The surface that the binder covers on its target, a PAAR motif protein from Burkholderiaceae, is made of loops: the amino-terminal segment, a stretch whose backbone can pair with a strand, and a loop further along the chain. The binder is a 78-residue miniprotein. Nothing here is measured; both structures and outcomes are computed predictions.

Target sequence: MRDISGRDVAREGDTTDHGGTVTEGASDYTQLGIPVALDGHLVECPKCGGTYPIIATGSMTHKGKRVAYLGDKTACGAVLMRRV

Starting binder: MRRILKELLFKLPEGGYFSAVIFEENGKKWLEISYRRKGEPRPEVMKIRLDSFDEFEENYKKIPEAREFLRLLRKLIQ

Here is the predicted structure of the unmutated complex.
Amino acid sequence: MRDISGRDVAREGDTTDHGGTVTEGASDYTQLGIPVALDGHLVECPKCGGTYPIIATGSMTHKGKRVAYLGDKTACGAVLMRRV
Amino acid sequence: MRRILKELLFKLPEGGYFSAVIFEENGKKWLEISYRRKGEPRPEVMKIRLDSFDEFEENYKKIPEAREFLRLLRKLIQ
């Protein structure tokens, strides 16, 4: 569900503005059948050459980890965005 | 195959709705919540383990339009 600012949740398979891809999600918390991404979930980044965790800063949590939303960043500075 | 245990529909006064389905699937209990805002073509649909409802409620109790729905859903679960 969207956060209080109206941002949509990030999900496994979402992309970044670096051309990266979110490779992890919580299988027990889905939106439209796709696992929701959390703080610390990994993102492959071709631009920065490796994998980097999501840094989620919002107040919403799942099992004590912050829920990631579109517009959140990874440790390499990439910005999460909706695939396609 | 899901086995429906309980359902709730809460229409918002100014348009749109919340709904919830509590169901059992593969020996686990799930909560599926749909939220459709007025003027939006499709709902947001979230599915969580039922045992995560306390945290979900805490997350969304600050959103005024969800407050009564969450209160009713809490009573339905108890």
């Amino acid at each position: 569900m969207r956060d209080i600012s109206g941002r949509d949740v990030a999900r496994e398979g979402d992309t970044t503005d670096h051309g990266g891809t979110v490779t992890e999600g919580a299988s027990d918390y889905t939106q439209l059948g796709i696992p929701v991404a959390l703080d610390g979930h990994l993102v492959e980044c071709p631009k920065c050459g490796g994998t980097y965790p999501i840094i989620a800063t919002g107040s919403m949590t799942h099992k004590g980890k912050r829920v990631a939303y579109l517009g959140d960043k990874t440790a390499c500075g990439a910005v999460l965005m909706r695939r396609v | 195959m899901r086995r429906i245990l309980k359902e709730l529909l809460f229409k918002l006064p100014e348009g749109g709705y919340f709904s919830a389905v509590i169901f059992e699937e593969n020996g686990k209990k799930w909560l599926e919540i749909s939220y459709r805002r007025k003027g939006e073509p499709r709902p947001e649909v979230m599915k969580i383990r039922l045992d995560s409802f306390d945290e979900f409620e805490e997350n969304y109790k600050k959103i005024p339009e969800a407050r009564e729905f969450l209160r009713l859903l809490r009573k339905l679960i108890q």

At the start, the binder's fourth strand runs along target Tyr29 to Leu32, its first helix meets target Met60 to Gly64, and several of its side chains gather around target Met1. Each trial makes substitutions in the parent, the best binder so far, and is judged against it.

True or false: p.Val45Ser + p.Met46Phe strengthens predicted binding.

True, it improves, and this becomes the parent. Phe46 keeps methionine's contacts with target Tyr29 and Gln31 but trades Met1 for Arg2, Asp3 and Val9. Ser45 retains the backbone hydrogen bond to target Leu32 without packing against it. Binder Phe18 switches from target Met1 to Ile4, suggesting that the amino terminus resettles around the new ring, though neither substitution is tested alone here.

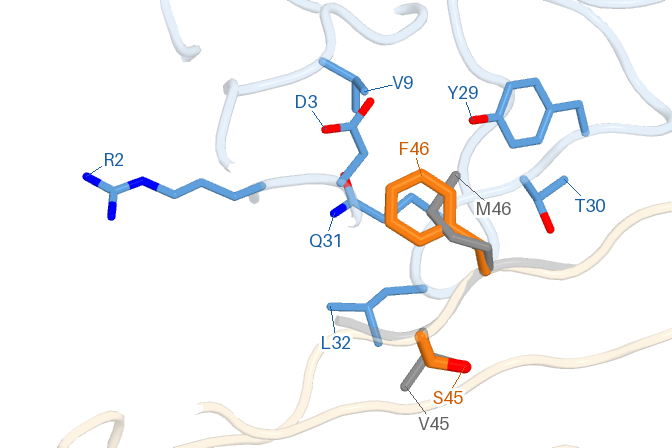
p.Val45Ser + p.Met46Phe near target Asp3, Val9, Tyr29 and Leu32, with old side chains gray, new ones orange and target residues blue. These views use one predicted model apiece and draw its polar contacts as dashes; the description keeps to bonds found in a majority of the models.

Should p.Tyr60Phe + p.Ile63His + p.Glu65Asp be expected to gain binding?

No, predicted binding falls sharply, and the binder cannot be placed reliably. In the parent, Tyr60 hydrogen-bonds to target Asp3, Ile63 rests on target Ile4 and Ser5, and Glu65 only grazes that isoleucine. Losing the hydroxyl or making position 63 polar could each be costly.

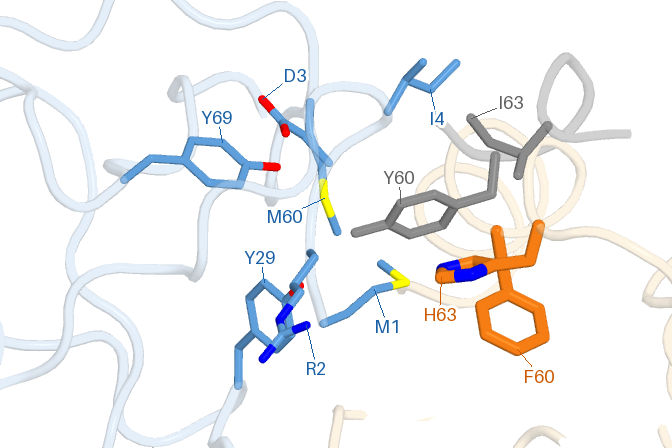
p.Tyr60Phe + p.Ile63His with target Asp3, Ile4 and Met60.

Does p.Arg49Pro leave modelled binding better or worse than the parent's?

Much worse. Proline packs against target Asp28, which arginine hardly reached, but binder Phe18 loses target Ile4 and binder Tyr35 loses its bonds to the backbone of target Arg2 and Asp3. Proline may constrain the strand unhelpfully in this parent; the local contact does not explain the loss.

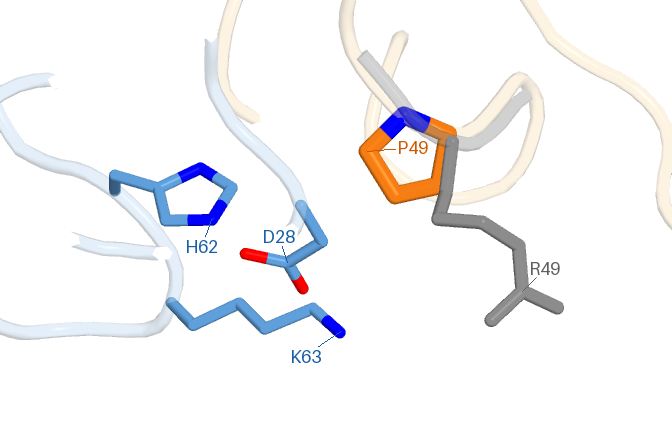
p.Arg49Pro with target Asp28, His62 and Lys63.

Would p.Tyr35His + p.Asn59Gln + p.Ala66Arg help or hurt the predicted interaction?

Hurt, badly, leaving no dependable model of the complex. The parent's Tyr35 bonds to the target backbone from Arg2 to Ile4, its Asn59 bonds to the backbone of target Thr61, and its Ala66 sits just beside target Ile4. Altered hydrogen-bond reach and crowding by arginine are both plausible causes.

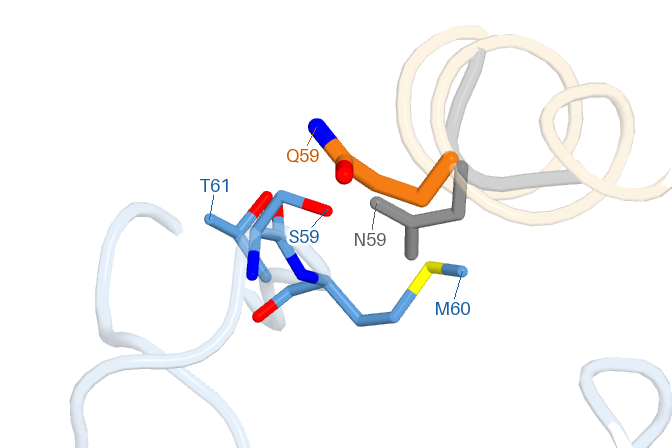
p.Asn59Gln laid onto the parent's pose, with target Ser59, Met60 and Thr61.

True or false: p.Tyr35Phe strengthens computed binding.

True, it improves, and Phe35 is carried forward. The ring still lies against target Asp3 and Ile4, while the hydrogen bonds to the target backbone disappear. Packing apparently matters more here: a partly buried hydroxyl must shed water, and its new bonds may not repay that cost.

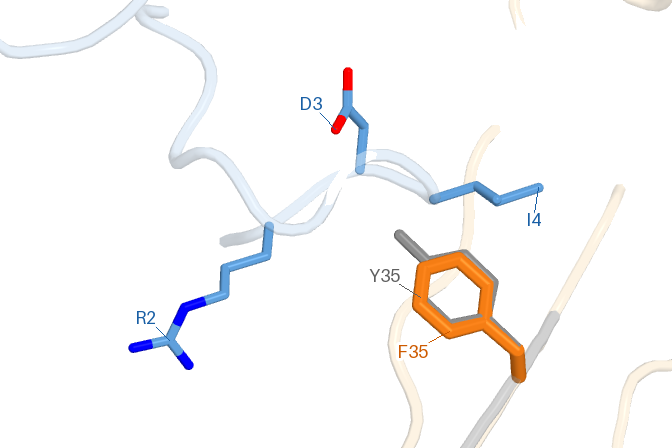
p.Tyr35Phe with target Arg2, Asp3 and Ile4.

Should p.Glu44Lys + p.Lys47Arg + p.Asn59His count as a predicted gain-of-binding variant?

No, it is predicted to lose heavily, and its placement is uncertain. The parent has hydrogen bonds from Glu44 to target Gln31, from the Lys47 backbone to target Thr30, and from Asn59 to target Thr61. Arginine could keep a backbone bond, so the charge reversal and the histidine are likelier suspects.

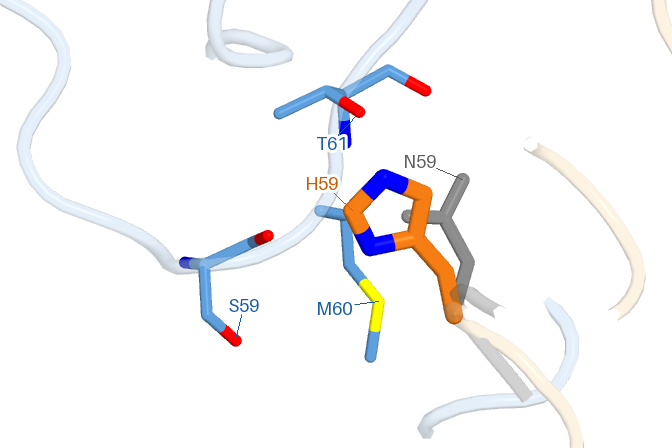
p.Asn59His laid onto the parent's pose, with target Ser59, Met60 and Thr61.

Is predicted binding better or worse with p.Glu44Ala + p.Arg49Met + p.Ala66Gln?

Worse. Ala44 gives up glutamate's contact with target Met1 and bond to Gln31, while binder Phe46 slips off target Arg2, Asp3 and Val9. Met49 and Gln66 gain bonds to the backbone of target Asp28 and Ile4, respectively, and salt bridges form elsewhere, but these apparently fail to compensate.

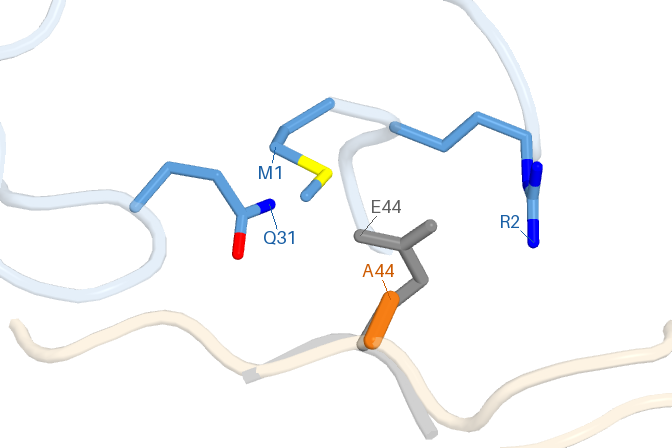
p.Glu44Ala with target Met1, Arg2 and Gln31.

Would p.Tyr60Gln help or hurt the modelled interaction?

Hurt, greatly. Tyrosine bonds to target Asp3 and packs against Asp3, Ile4, Ser5 and Met60; glutamine keeps only Ile4. The ring bridges separate target loops, a job that a smaller, flexible side chain seems unable to do.

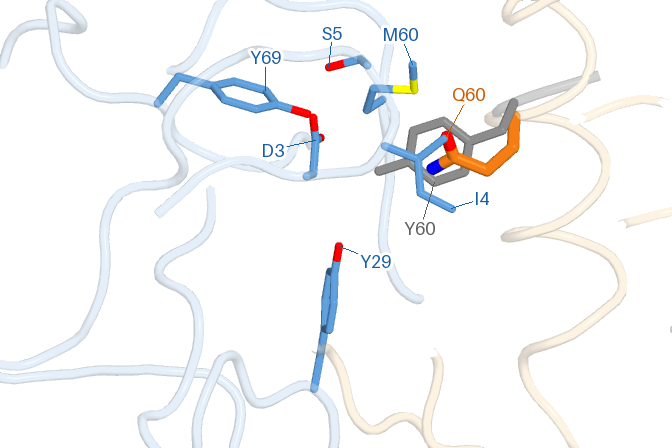
p.Tyr60Gln with target Asp3, Ile4, Ser5 and Met60.

True or false: p.Arg49Val + p.Ile63Phe + p.Leu70Phe is predicted to strengthen binding.

True, and all three pass into the new parent. Val49 turns a glancing contact with target Asp28 into packing and a backbone hydrogen bond, consistent with valine's preference for strands. Phe63 keeps target Ile4 and Ser5 and adds Met60. Phe70 reaches target Ile4, where leucine had no lasting contact. Their separate contributions are unknown.

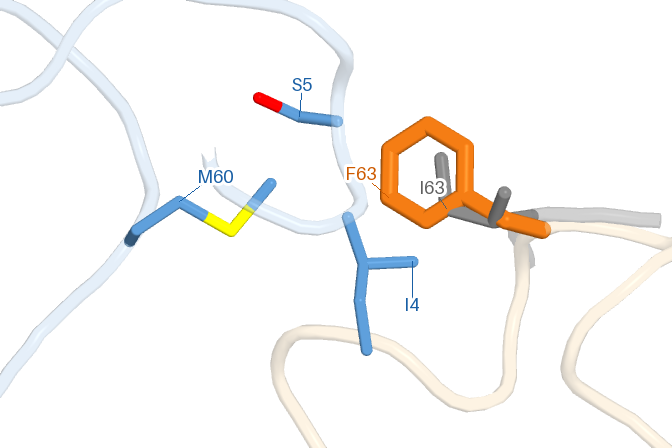
p.Ile63Phe with target Ile4, Ser5 and Met60.

Should p.Phe35Tyr + p.Phe46Met + p.Glu55Thr be expected to gain binding?

No, the predicted loss is large, with no trustworthy bound arrangement. Positions 35 and 46 revert to their starting residues. The parent's Glu55 bonds to target Thr61 and the backbone of Lys63 and Gly64, a span probably beyond threonine. Any of the three may contribute.

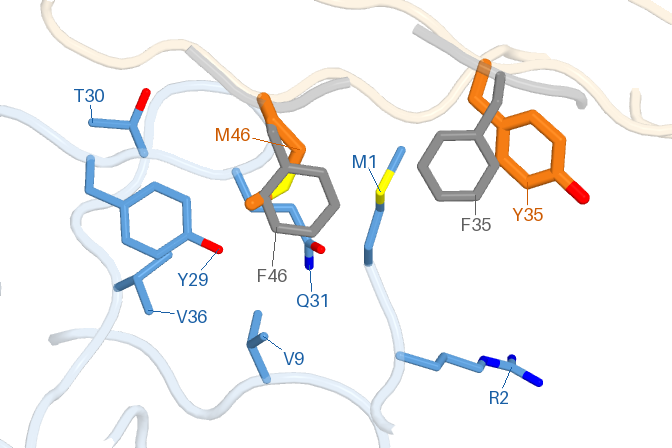
p.Phe35Tyr + p.Phe46Met with target Met1, Val9, Tyr29 and Gln31.

Does p.Phe35Met + p.Glu40Asp + p.Phe46Gln leave computed binding better or worse?

Far worse. Met35 lets go of target Asp3 and Ile4. Gln46 bonds to target Tyr29 and Gln31 but exchanges Arg2, Asp3 and Val9 for Met1. Position 40 has no stable contact either way, so losing the rings is the likelier cause.

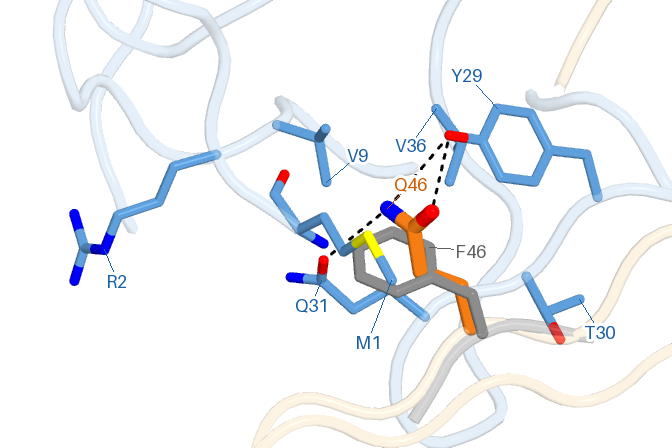
p.Phe46Gln with target Met1, Val9, Tyr29 and Gln31.

Would p.Glu55Leu + p.Asn59Phe + p.Tyr60Asn help or hurt predicted binding?

Hurt, severely; no convincing complex emerges. Leucine and phenylalanine cannot make the parent's side-chain hydrogen bonds to the loop around target Thr61, and asparagine lacks the ring that spans target Ile4 and Met60. The first helix probably loses several holds at once.

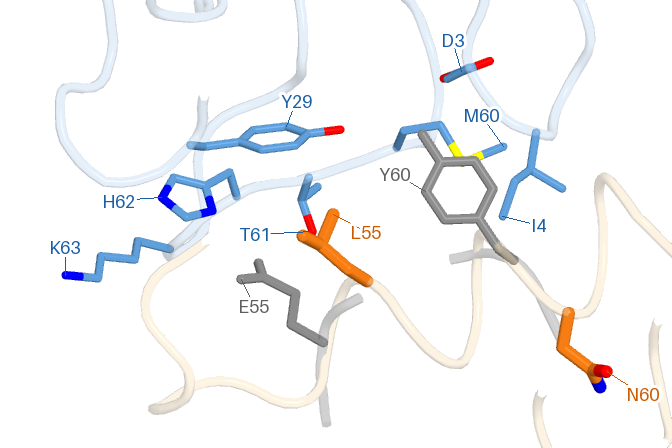
p.Glu55Leu + p.Tyr60Asn laid onto the parent's pose, with target Asp3, Ile4, Met60 and Thr61.

True or false: p.Arg36Lys + p.Phe46Met + p.Val49Arg strengthens modelled binding.

False; it becomes much weaker. Met46 takes target Met1 in place of Arg2, Asp3 and Val9, and binder Phe18 and Phe35 lose target Ile4. Arg49 drops the backbone bond to target Asp28, while position 36 stays off the interface. This resembles the starting arrangement, hinting that position 46 influences how the amino terminus lies.

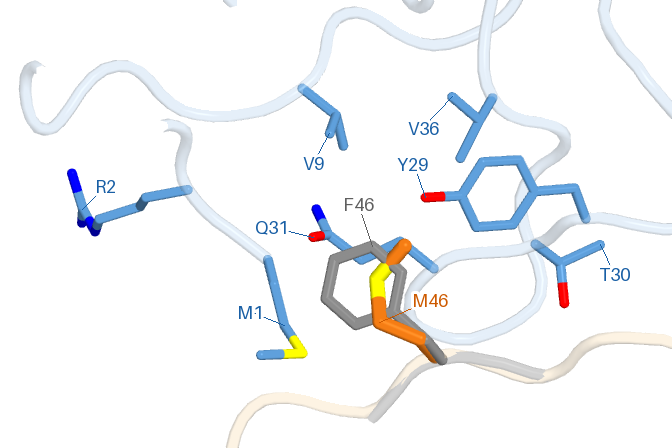
p.Phe46Met with target Met1, Arg2, Val9 and Tyr29.

Should p.Phe35His be considered a predicted gain-of-binding variant?

No, predicted binding drops steeply. Histidine does not maintain phenylalanine's packing against target Asp3 and Ile4, and binder Phe18 and Arg37 also lose interactions with that isoleucine. A smaller, more polar ring appears to be a poor partner for it.

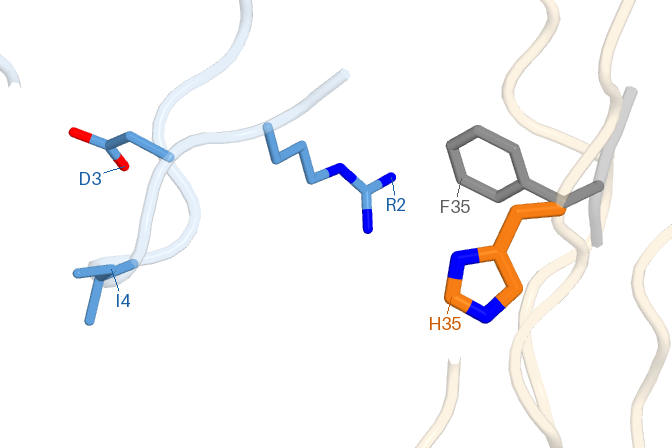
p.Phe35His with target Arg2, Asp3 and Ile4.

Is p.Glu44Gln + p.Ile48Met + p.Val49Pro expected to bind better or worse than the parent?

Better, and all three are kept. Gln44 retains target Met1 and Gln31 but releases Arg2, Met48 rests on target Tyr29 as isoleucine did, and Pro49 touches target Asp28 without the backbone bond. Elsewhere, binder Arg37 gains a bond to target Asp3, and binder Phe56 picks up target Ile4 as Phe70 leaves it. These exchanges do not clearly explain the gain. Proline, damaging earlier, is acceptable in this company.

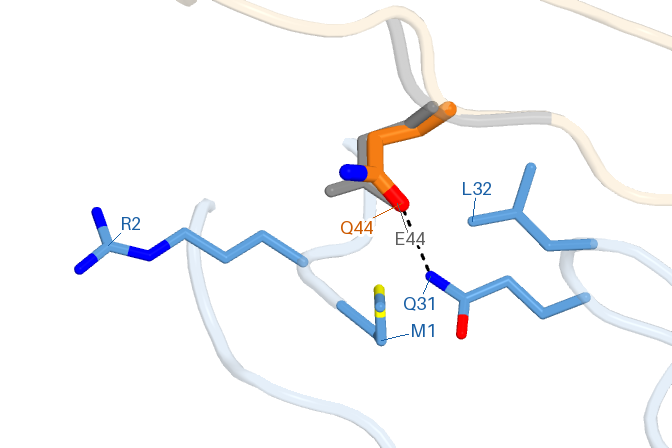
p.Glu44Gln with target Met1, Arg2 and Gln31.

Would p.Phe35His + p.Tyr60His help or hurt the computed interaction?

Hurt. Both histidines still touch target Ile4, and His35 bonds to target Arg2, but both positions lose target Asp3, including tyrosine's hydrogen bond. Binder Phe63 also leaves target Ile4. The new polar contacts seem a poor exchange for that packing.

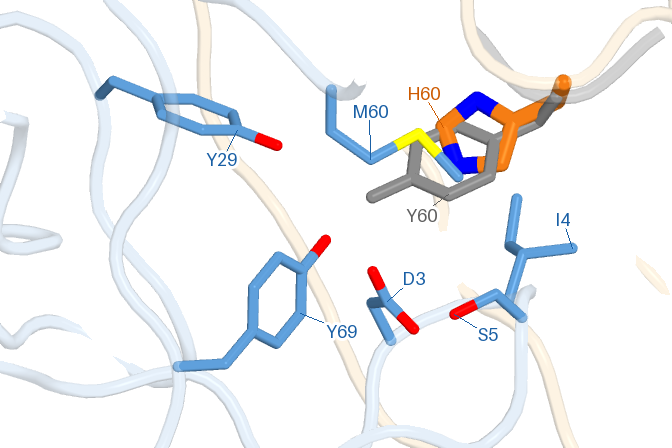
p.Tyr60His with target Asp3, Ile4 and Met60.

True or false: p.Phe35Trp + p.Phe46Glu + p.Ala66Leu strengthens predicted binding.

False; it is essentially unchanged, and the parent stays. Positions 35 and 66 switch from target Ile4 to Met1. Glu46 loses target Asp3 and Val9 but bonds to Tyr29, Gln31 and the Met1 backbone, despite the nearby negative charge of target Asp8. An alternative grip on the amino terminus may offset the loss of both phenylalanines.

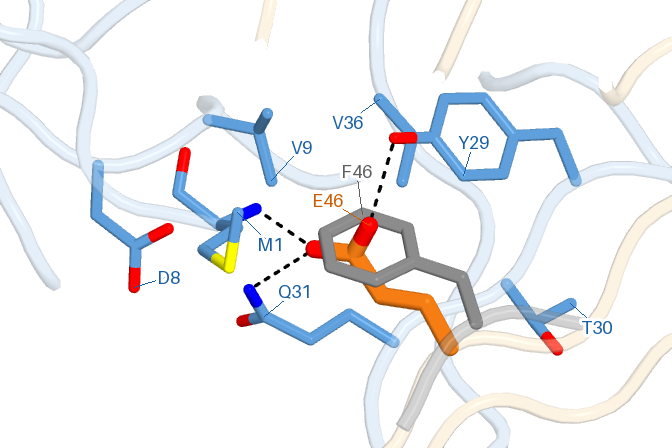
p.Phe46Glu with target Met1, Asp8, Tyr29 and Gln31.

Should p.Phe63Lys be expected to gain binding?

No, the computed loss is large. Lysine still reaches target Ile4 and Ser5 but misses Met60, and binder Ala66 loses target Ile4. Since isoleucine served earlier parents without that methionine contact, placing a charge in a hydrophobic cluster probably adds to the cost.

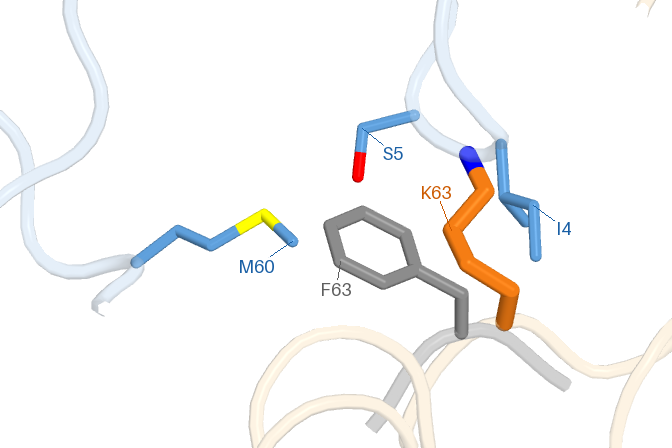
p.Phe63Lys with target Ile4, Ser5 and Met60.

Does p.Ser45Val leave predicted binding better or worse?

Neither; it looks about equal, so Ser45 remains. Valine restores packing against target Leu32, while binder Arg37 loses its bond to target Asp3. Both residues make the backbone bond to target Leu32, which may be what counts. This also points to Phe46 as the likelier source of the first trial's gain.

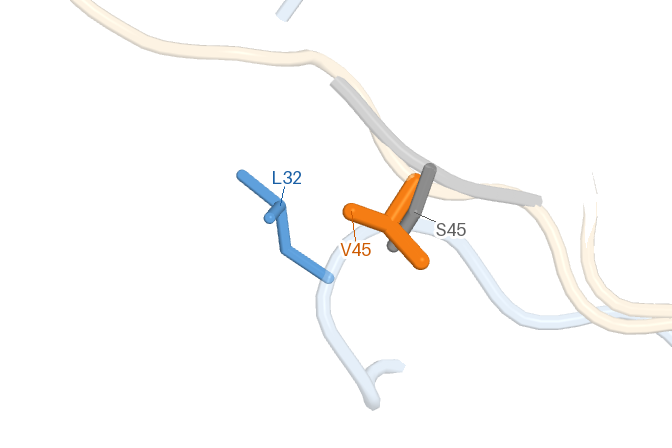
p.Ser45Val with target Leu32.

The best design overall comes from the fifteenth trial and is predicted, with a confidently modelled interface, to bind far better than the start. It carries p.Tyr35Phe + p.Glu44Gln + p.Val45Ser + p.Met46Phe + p.Ile48Met + p.Arg49Pro + p.Ile63Phe + p.Leu70Phe.

Final binder: MRRILKELLFKLPEGGYFSAVIFEENGKKWLEISFRRKGEPRPQSFKMPLDSFDEFEENYKKFPEAREFFRLLRKLIQ

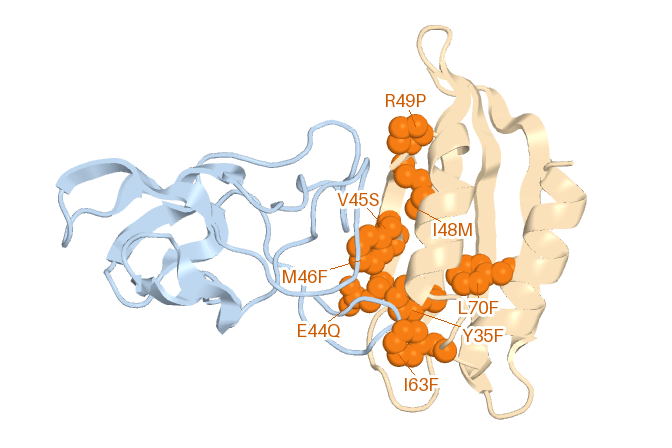
The final complex, with the target pale blue, the binder pale orange and side chains that differ from the start as orange spheres.

The predictions favor a binder that surrounds target Ile4 with hydrophobic rings. The clearest preferences are phenylalanine at binder position 35, tyrosine at 60 and a nonpolar residue such as phenylalanine at 63, with the latter two rings bridging to target Met60. Phenylalanine at 46 suits target Val9, Tyr29 and Gln31, although glutamate there does about as well when accompanied by binder Trp35 and Leu66.

Around this core, the favored designs pair the backbone of binder positions 45 and 47 with target Leu32 and Thr30, accepting serine or valine at 45. They also keep binder Glu55 and Asn59 for the loop around target Thr61, and glutamate or glutamine at 44 for target Gln31, though these positions change only in combinations. The predictions argue against histidine at 35, glutamine at 60 and lysine at 63, and for judging proline at 49 by its context. Above all, they warn against assuming that extra hydrogen bonds or salt bridges will repay lost packing.